The target is a type II toxin-antitoxin system RelE/ParE family toxin from Pseudomonadota.

Target sequence: MALQARVAARAANQVRKASEWWSVNRPSAANAIATDFGEAVSLLVEQPGIGAKYEGSRTVGVRRLFLSRVGYFIYYKAEDGFLHVLAFWHASRDHQPPL

Starting nanobody, numbered sequentially along the chain: EVQLVESGGGLVQPGGSLRLSCAASGRTSIIRISAWYRQAPGKGRELVAGIISGGVTAYADSVKGRFTISRDNAKNTLYLQMNSLRPEDTAVYYCVAFEKPSFDPNYTYVRVIDYWGQGTLVTVSS

A model of the two together, with the target as the first chain:
């Protein structure tokens, strides 16, 4: 059965800011962030195991999926019938998200 | 409305290959064909392979290395190349398209609307 998606407030803000940046700086692909994030979540709610295990967090069970077109990771955890989206984080940043 | 039609299923021996295709018709500007699911007799359906607009692919562990998903954007067609087929791959295979995801203004949840084909039967039997 598909999980129900829940986007943490921090992650939602990160997606929104990335989308706004993309629309200004990549206008020919203005919707790429929203499109790739949404399509990735659609797959993750059915198969949360497709992302790589992420060991850099105190939170147990975190996985991440790299979105190669936009250069962002989705950090998430599947728990109790939900897919919890924890962070949306550019791969080139100097530090990883505080999870 | 959106219609998805799968083709390429059939009877094949273990170790054989099949190539599935999925074509969309109707209001195709609002959808993207993105995934293959399967349902074996007496079992629930499962994701086999998915591909997103950015080119990221995902596979069920049971098919990794044997199946390859691809999409021809010019033809609006999704493919599944199935190699080294096994009897446990016997199932009805469905292609799935998703509408462009919609978010509330604050990105706190995402609404996903999906469309399914009628399915194509793959039987792997000696």
């Amino acid at each position: 059965m598909a999980l129900q998606a829940r986007v943490a407030a921090r992650a939602a803000n990160q997606v929104r800011k990335a989308s706004e940046w993309w629309s200004v700086n990549r206008p020919s692909a203005a919707n790429a962030i929203a499109t790739d994030f949404g399509e990735a979540v659609s797959l993750l709610v059915e198969q949360p195991g497709i992302g790589a295990k992420y060991e850099g967090s105190r939170t147990v069970g975190v996985r991440r999926l790299f979105l190669s077109r936009v250069g962002y990771f989705i950090y998430y955890k599947a728990e109790d019938g939900f897919l919890h989206v924890l962070a949306f984080w550019h791969a080139s940043r100097d530090h990883q998200p505080p999870l | 409305e959106v219609q998805l039609v799968e083709s390429g299923g059939g009877l094949v021996q273990p170790g054989g290959s099949l190539r599935l295709s999925c074509a969309a018709s109707g209001r195709t500007s609002i959808i993207r064909i993105s995934a293959w699911y399967r349902q074996a007799p007496g079992k629930g359906r499962e994701l086999v392979a998915g591909i997103i607009s950015g080119g990221v692919t995902a596979y069920a562990d049971s098919v990794k290395g044997r199946f390859t998903i691809s999409r021809d954007n010019a033809k609006n067609t999704l493919y599944l190349q199935m190699n080294s087929l096994r009897p446990e791959d016997t199932a009805v295979y469905y292609c799935v398209a998703f509408e462009k995801p919609s978010f509330d203004p604050n990105y706190t949840y995402v609404r996903v609307i999906d469309y399914w084909g009628q399915g194509t039967l793959v039987t792997v039997s000696s």

Every structure and outcome described here is computed, and none is measured by experiment.

## Design 1: V112L

The binder's V112, in CDR3, rests against target S42. What happens when it becomes leucine?

The design ranks far lower than the start, and no reliable bound arrangement is predicted. Leucine is also hydrophobic but reaches farther, so there may be too little room for it beside the target helix. V112 stays.

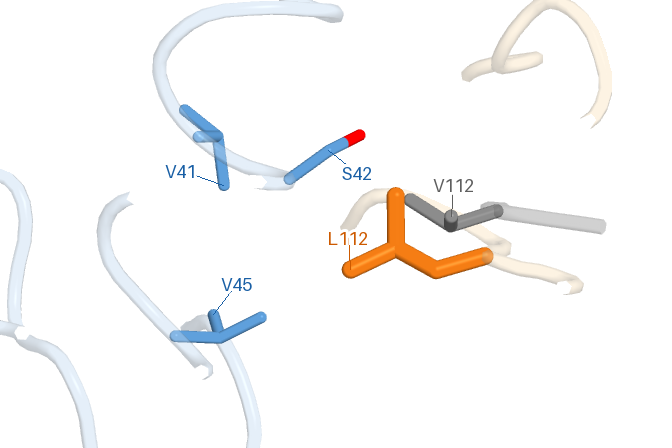
V112L near target V41, S42 and V45, with the old side chain in gray, the new one in orange and target residues in blue. These views use one predicted model apiece and draw its polar contacts as dashes; the text goes by what most predictions agree on, which may be fewer bonds.

## Design 2: R32H

In CDR1, the binder's R32 forms a salt bridge with target E39. How does histidine compare?

Predicted binding is far weaker than for the start, and the binder's placement becomes uncertain. Histidine is shorter and mostly uncharged at neutral pH, so it probably cannot sustain the salt bridge. R32 is retained.

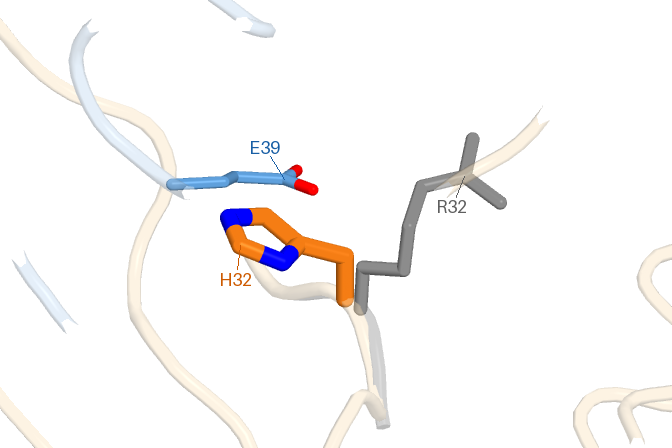
R32H laid onto the earlier design's pose, beside target E39.

## Design 3: F98Y/Y107L

In the binder's CDR3, F98 touches target S42, while Y107 lies against target A12, V15 and R16. What follows from adding a hydroxyl to the first and replacing the second with leucine?

The pair scores below the start, with no dependable model of the complex, and is dropped. Burying a hydroxyl or losing an aromatic ring could each be costly, but this design cannot separate the two.

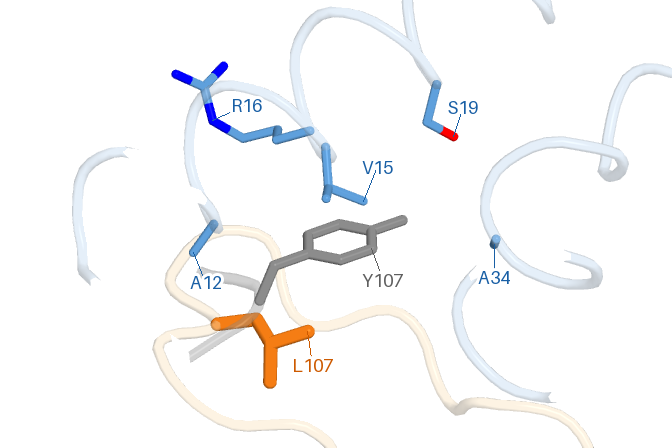
Y107L with target A12, V15, R16, S19 and A34.

## Design 4: Y107G

What if the binder's Y107, which covers target A12, V15 and R16, loses its side chain altogether?

This design ranks far below the start and has no well-defined position on the target. Glycine offers the helix no packing surface and may also loosen CDR3. The start remains the best design so far.

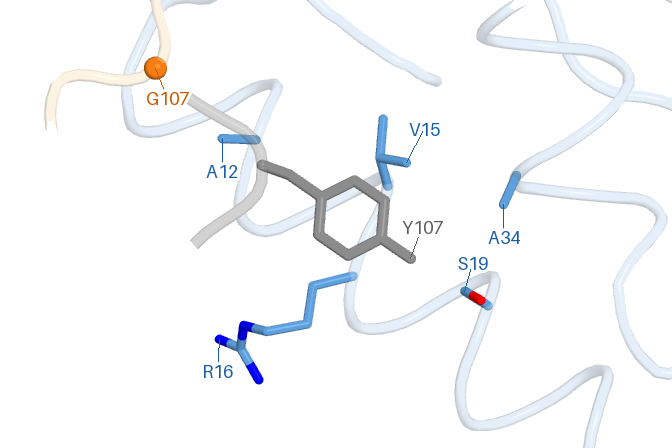
Y107G laid onto the earlier design's pose, near target A12, V15 and R16.

## Design 5: Y59R

The binder's Y59, in CDR2, only grazes target I50. How does a positively charged arginine fare there?

It scores above the start. R59 has no consistent target partner, but binder L47 now touches target I50, and binder F98 reaches target L43. Any benefit is probably indirect, since the arginine's own contacts do not explain it. Y59R is carried forward.

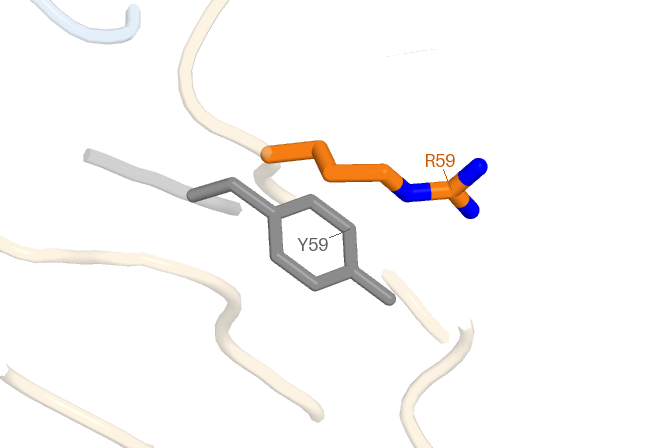
Y59R, with no target residue close enough to be drawn.

## Design 6: P101S

P101 in the binder's CDR3 sits against target G38 and E39. What does a small, polar serine do in its place?

Predicted binding is much weaker than for the best design so far, and the complex is no longer modelled with confidence. Proline's ring both restrains the backbone and provides a nonpolar surface, and serine likely gives up both advantages. P101 stays.

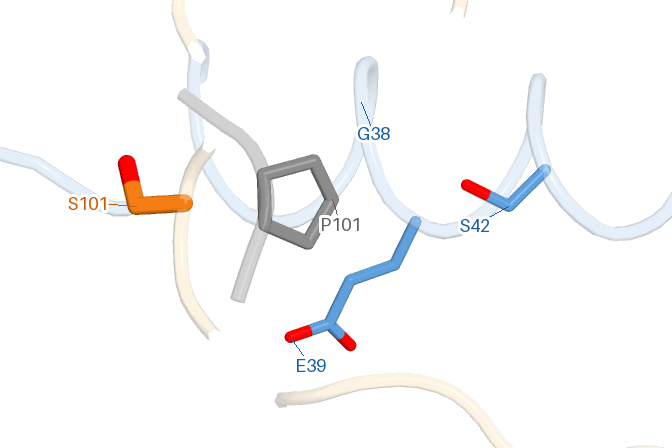
P101S laid onto the earlier design's pose, with target G38, E39 and S42.

## Design 7: I52T

The binder's I52, in CDR2, lies against target D36 and E39. How does threonine, similarly branched but smaller and polar, compare?

The replacement ranks far lower, leaves the binding arrangement unresolved and is discarded. Although these neighbours are acidic, they have nonpolar carbons too, which isoleucine probably covers better than threonine can.

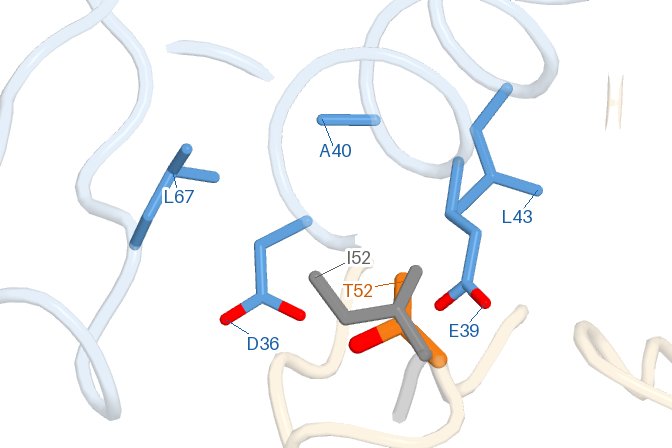
I52T among target D36, E39, A40, L43 and L67.

## Design 8: F103L

In the best design so far, F103 of CDR3 contacts target F37. What is the effect of trading its ring for leucine?

The two designs rank about level. L103 touches target A34 instead, suggesting that another hydrophobic side chain can find comparable packing along this helix. The replacement is not adopted.

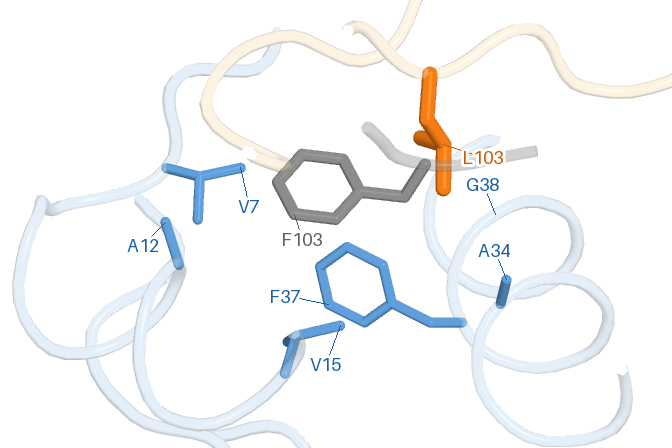
F103L with target V7, A12, V15, A34, F37 and G38.

## Design 9: T108G

The backbone of binder T108, in CDR3, hydrogen bonds to the backbone of V7 in a target strand. What happens when the threonine side chain is removed?

The design scores far below the best design so far, without a trustworthy bound structure. Glycine can make the same backbone bond in principle, so the likely cause is flexibility: branched threonine favors the extended shape needed to pair with a strand. T108 is kept.

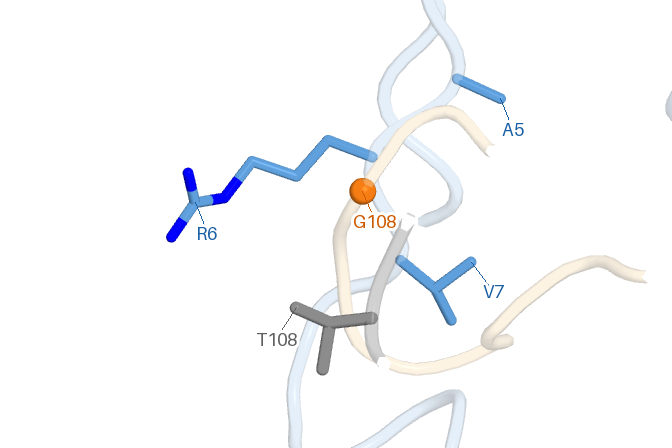
T108G laid onto the earlier design's pose, alongside target A5, R6 and V7.

## Design 10: T57Y/F98E

Binder T57, in CDR2, lightly brushes target L43, L65, F66 and L67, while binder F98 rests on target S42 and L43. What comes of a large ring at 57 and a negative charge at 98?

Predicted binding is far weaker, and no clear placement emerges. Tyrosine might crowd the interface, or glutamate might bury a charge beside target L43, but neither is tested alone. Both are dropped.

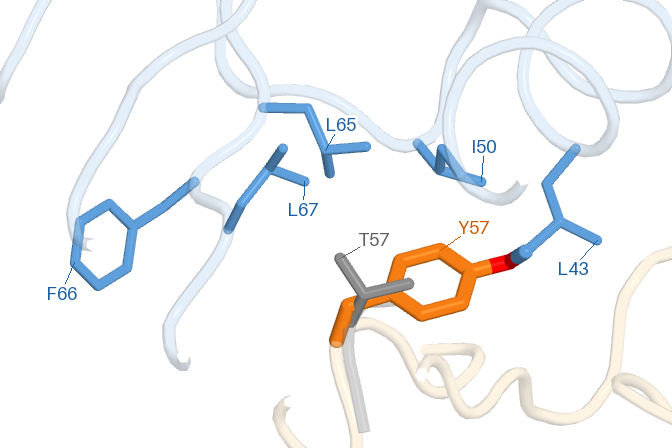
T57Y near target L43, I50, L65, F66 and L67.

## Design 11: T28I

The binder's T28, in CDR1, makes no lasting contact with the target. Does changing it to isoleucine matter?

The design ranks lower than the best design so far. I28 also lacks a steady partner, and binder V56 gains a contact with target L67, so the contacts do not explain the decline. T28 stays.

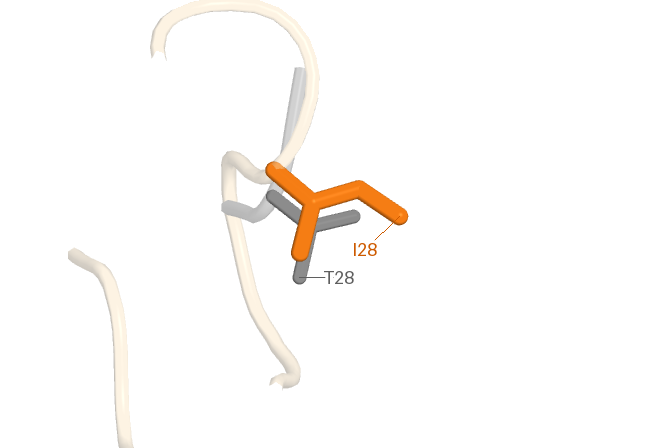
T28I, with no target residue near enough to be shown.

## Design 12: V56T

In the best design so far, V56 of CDR2 has no consistent target contact. What results from swapping one of its methyl groups for a hydroxyl?

Predicted binding is far stronger. T56 lies against target L67 and hydrogen bonds to the backbone of target S68. The binder also shifts: its I33 meets target E39 and L43, and its A60 meets target Q47. In exchange, binder L47 leaves target I50, binder F98 leaves target S42, and binder G54 loses its backbone hydrogen bond to target D36.

Threonine plausibly suits this target loop because it keeps valine's shape while offering a partner to the polar backbone. V56T is carried forward with Y59R.

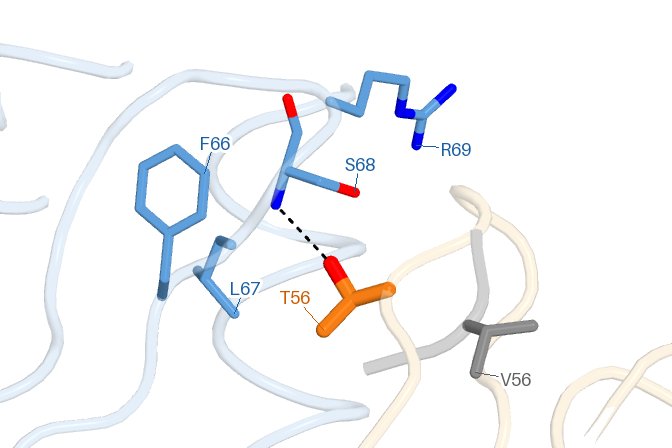
V56T beside target F66, L67, S68 and R69.

## Design 13: I52T/T56F

Binder I52 now touches target D36, E39 and L43, and binder T56 engages target L67 and S68. How does CDR2 respond to threonine at 52 and phenylalanine at 56?

The pair ranks far lower and cannot be placed reliably, so neither replacement is kept. Phenylalanine lacks the hydrogen-bonding hydroxyl, but I52T alone already scores far below its parent in design 7, leaving the share of T56F unknown.

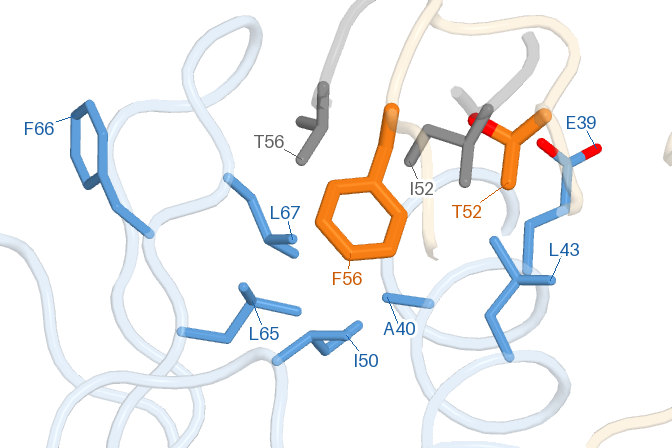
I52T/T56F with target E39, A40, L43, I50, L65, F66 and L67.

## Design 14: G50Y/P101R

The binder's G50, in CDR2, just reaches target L43, and its P101 now lies against target E39 and S42. What if both take large side chains?

This design scores far below the best design so far, with an uncertain bound arrangement, and is set aside. Either side chain may be too bulky this close to the helix. Design 6 suggests that losing proline could be enough by itself.

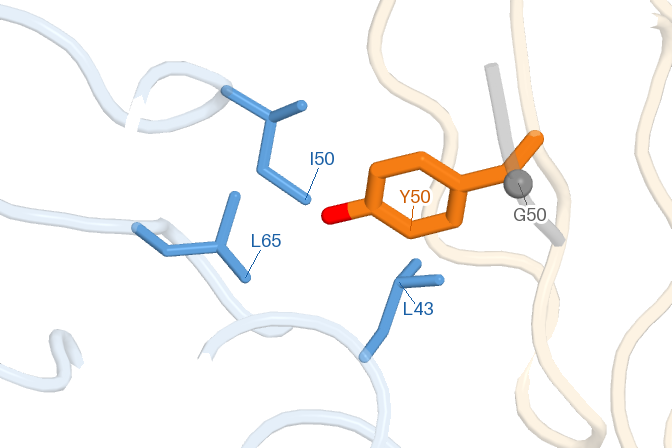
G50Y near target L43, I50 and L65.

## Design 15: Y107W/V112G

Binder Y107 now contacts target V7 and F37, while binder V112 only skims target S42. What happens when the first grows to tryptophan and the second shrinks to glycine?

The design ranks higher. W107 keeps both contacts and adds target A12 and V15, while G112 has no steady partner. Elsewhere, binder Y37 gains packing with target E46, and binder T56 adds a hydrogen bond to target S68. Binder P101 trades target S42 for G38, and binder F103 and V110 lose contact with target G38 and S42, respectively.

The larger ring probably fills the hydrophobic patch more fully, though the gain cannot be assigned to either replacement alone. Both are carried forward.

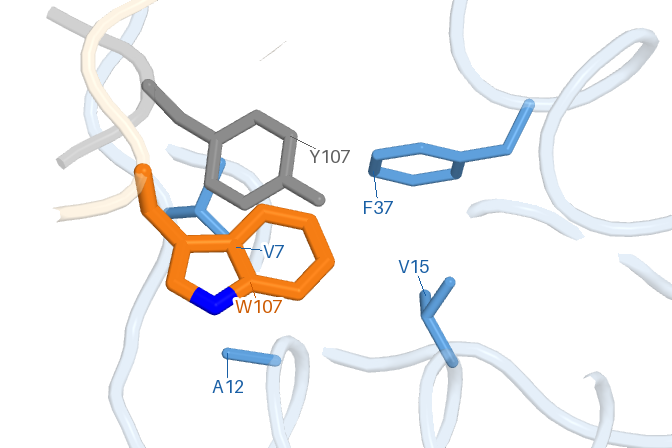
Y107W among target V7, A12, V15 and F37.

## Design 16: I33V

I33 in the binder's CDR1 rests against target E39 and L43. How does valine, one carbon smaller, compare?

Predicted binding is essentially unchanged. V33 keeps both contacts, so the extra carbon seems dispensable. In CDR3, P101 trades target G38 for S42, F103 regains target G38, and Y109 loses its hydrogen bond to target S42. I33 is retained.

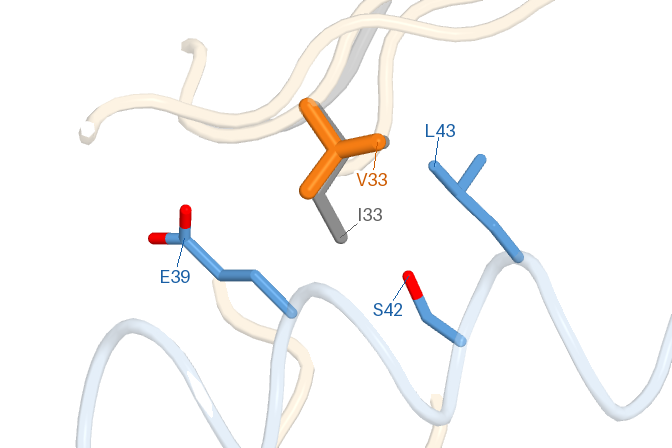
I33V with target E39, S42 and L43.

## Design 17: G54D

The binder's G54, in CDR2, makes glancing contact with target D36, E39 and R69. What does aspartate do among these mixed charges?

It ranks far lower than the best design so far. D54 touches target D36 and R69 and hydrogen bonds to the R69 backbone, but its charge sits close to that of D36. Binder I52 loses target D36, and binder T56 loses target L67. Repulsion between the acids likely outweighs the new bond, and G54 stays.

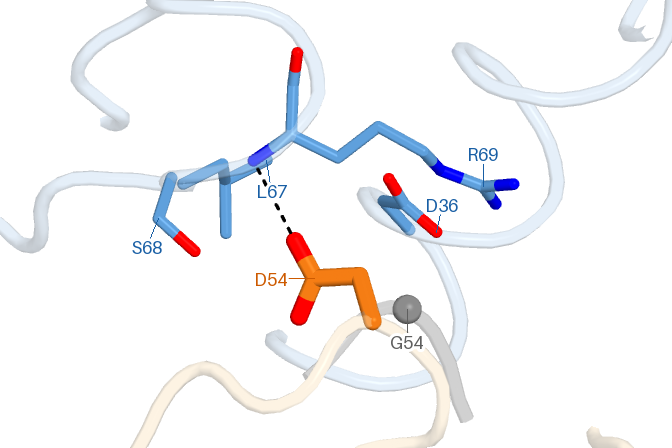
G54D beside target D36, L67, S68 and R69.

## What the predictions favor

The best design overall is design 15, which carries V56T/Y59R/Y107W/V112G and ranks far higher than the start.

Final sequence: EVQLVESGGGLVQPGGSLRLSCAASGRTSIIRISAWYRQAPGKGRELVAGIISGGTTARADSVKGRFTISRDNAKNTLYLQMNSLRPEDTAVYYCVAFEKPSFDPNWTYVRGIDYWGQGTLVTVSS

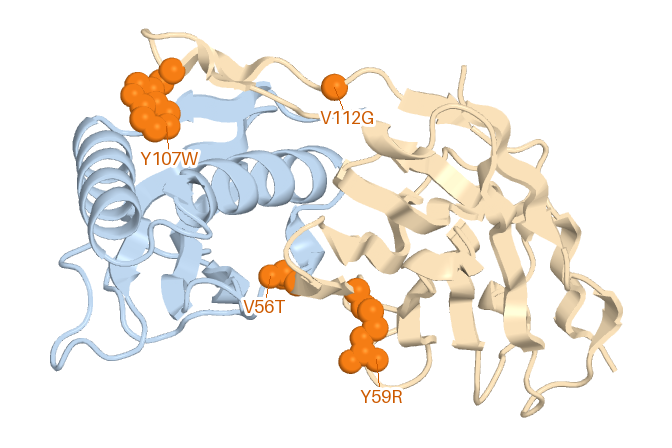
The whole final complex, with the target in pale blue, the binder in pale orange and side chains that differ from the start as orange spheres.

The predictions favor large hydrophobic side chains in CDR3. Binder W107 covers target V7, A12, V15 and F37, with F103 alongside on target V7, F37 and V41, and Y109 on target A5, V41, S42 and V45. Leucine is tolerated at 103 in an earlier design. Proline at 101 and threonine at 108 are preferred, probably in part for holding the loop's shape.

Against target E39 and L43, they favor branched nonpolar residues: isoleucine at binder position 52, and isoleucine or valine at 33. Beside target L67 and S68, they favor a compact hydrogen-bonding threonine at 56, the only single replacement to bring a large gain. Binder S53 hydrogen bonds to target E39, binder Y37 and R111 pair with target E46, and binder D61 forms a salt bridge with target R63, though none of these is varied. Arginine is preferred at binder positions 32 and 59, although neither is a main contact in the final complex.

The predictions disfavor glycine at binder positions 107 and 108, leucine at 112, isoleucine at 28, small polar replacements at 52 and 101, and a negative charge at 54 next to target D36.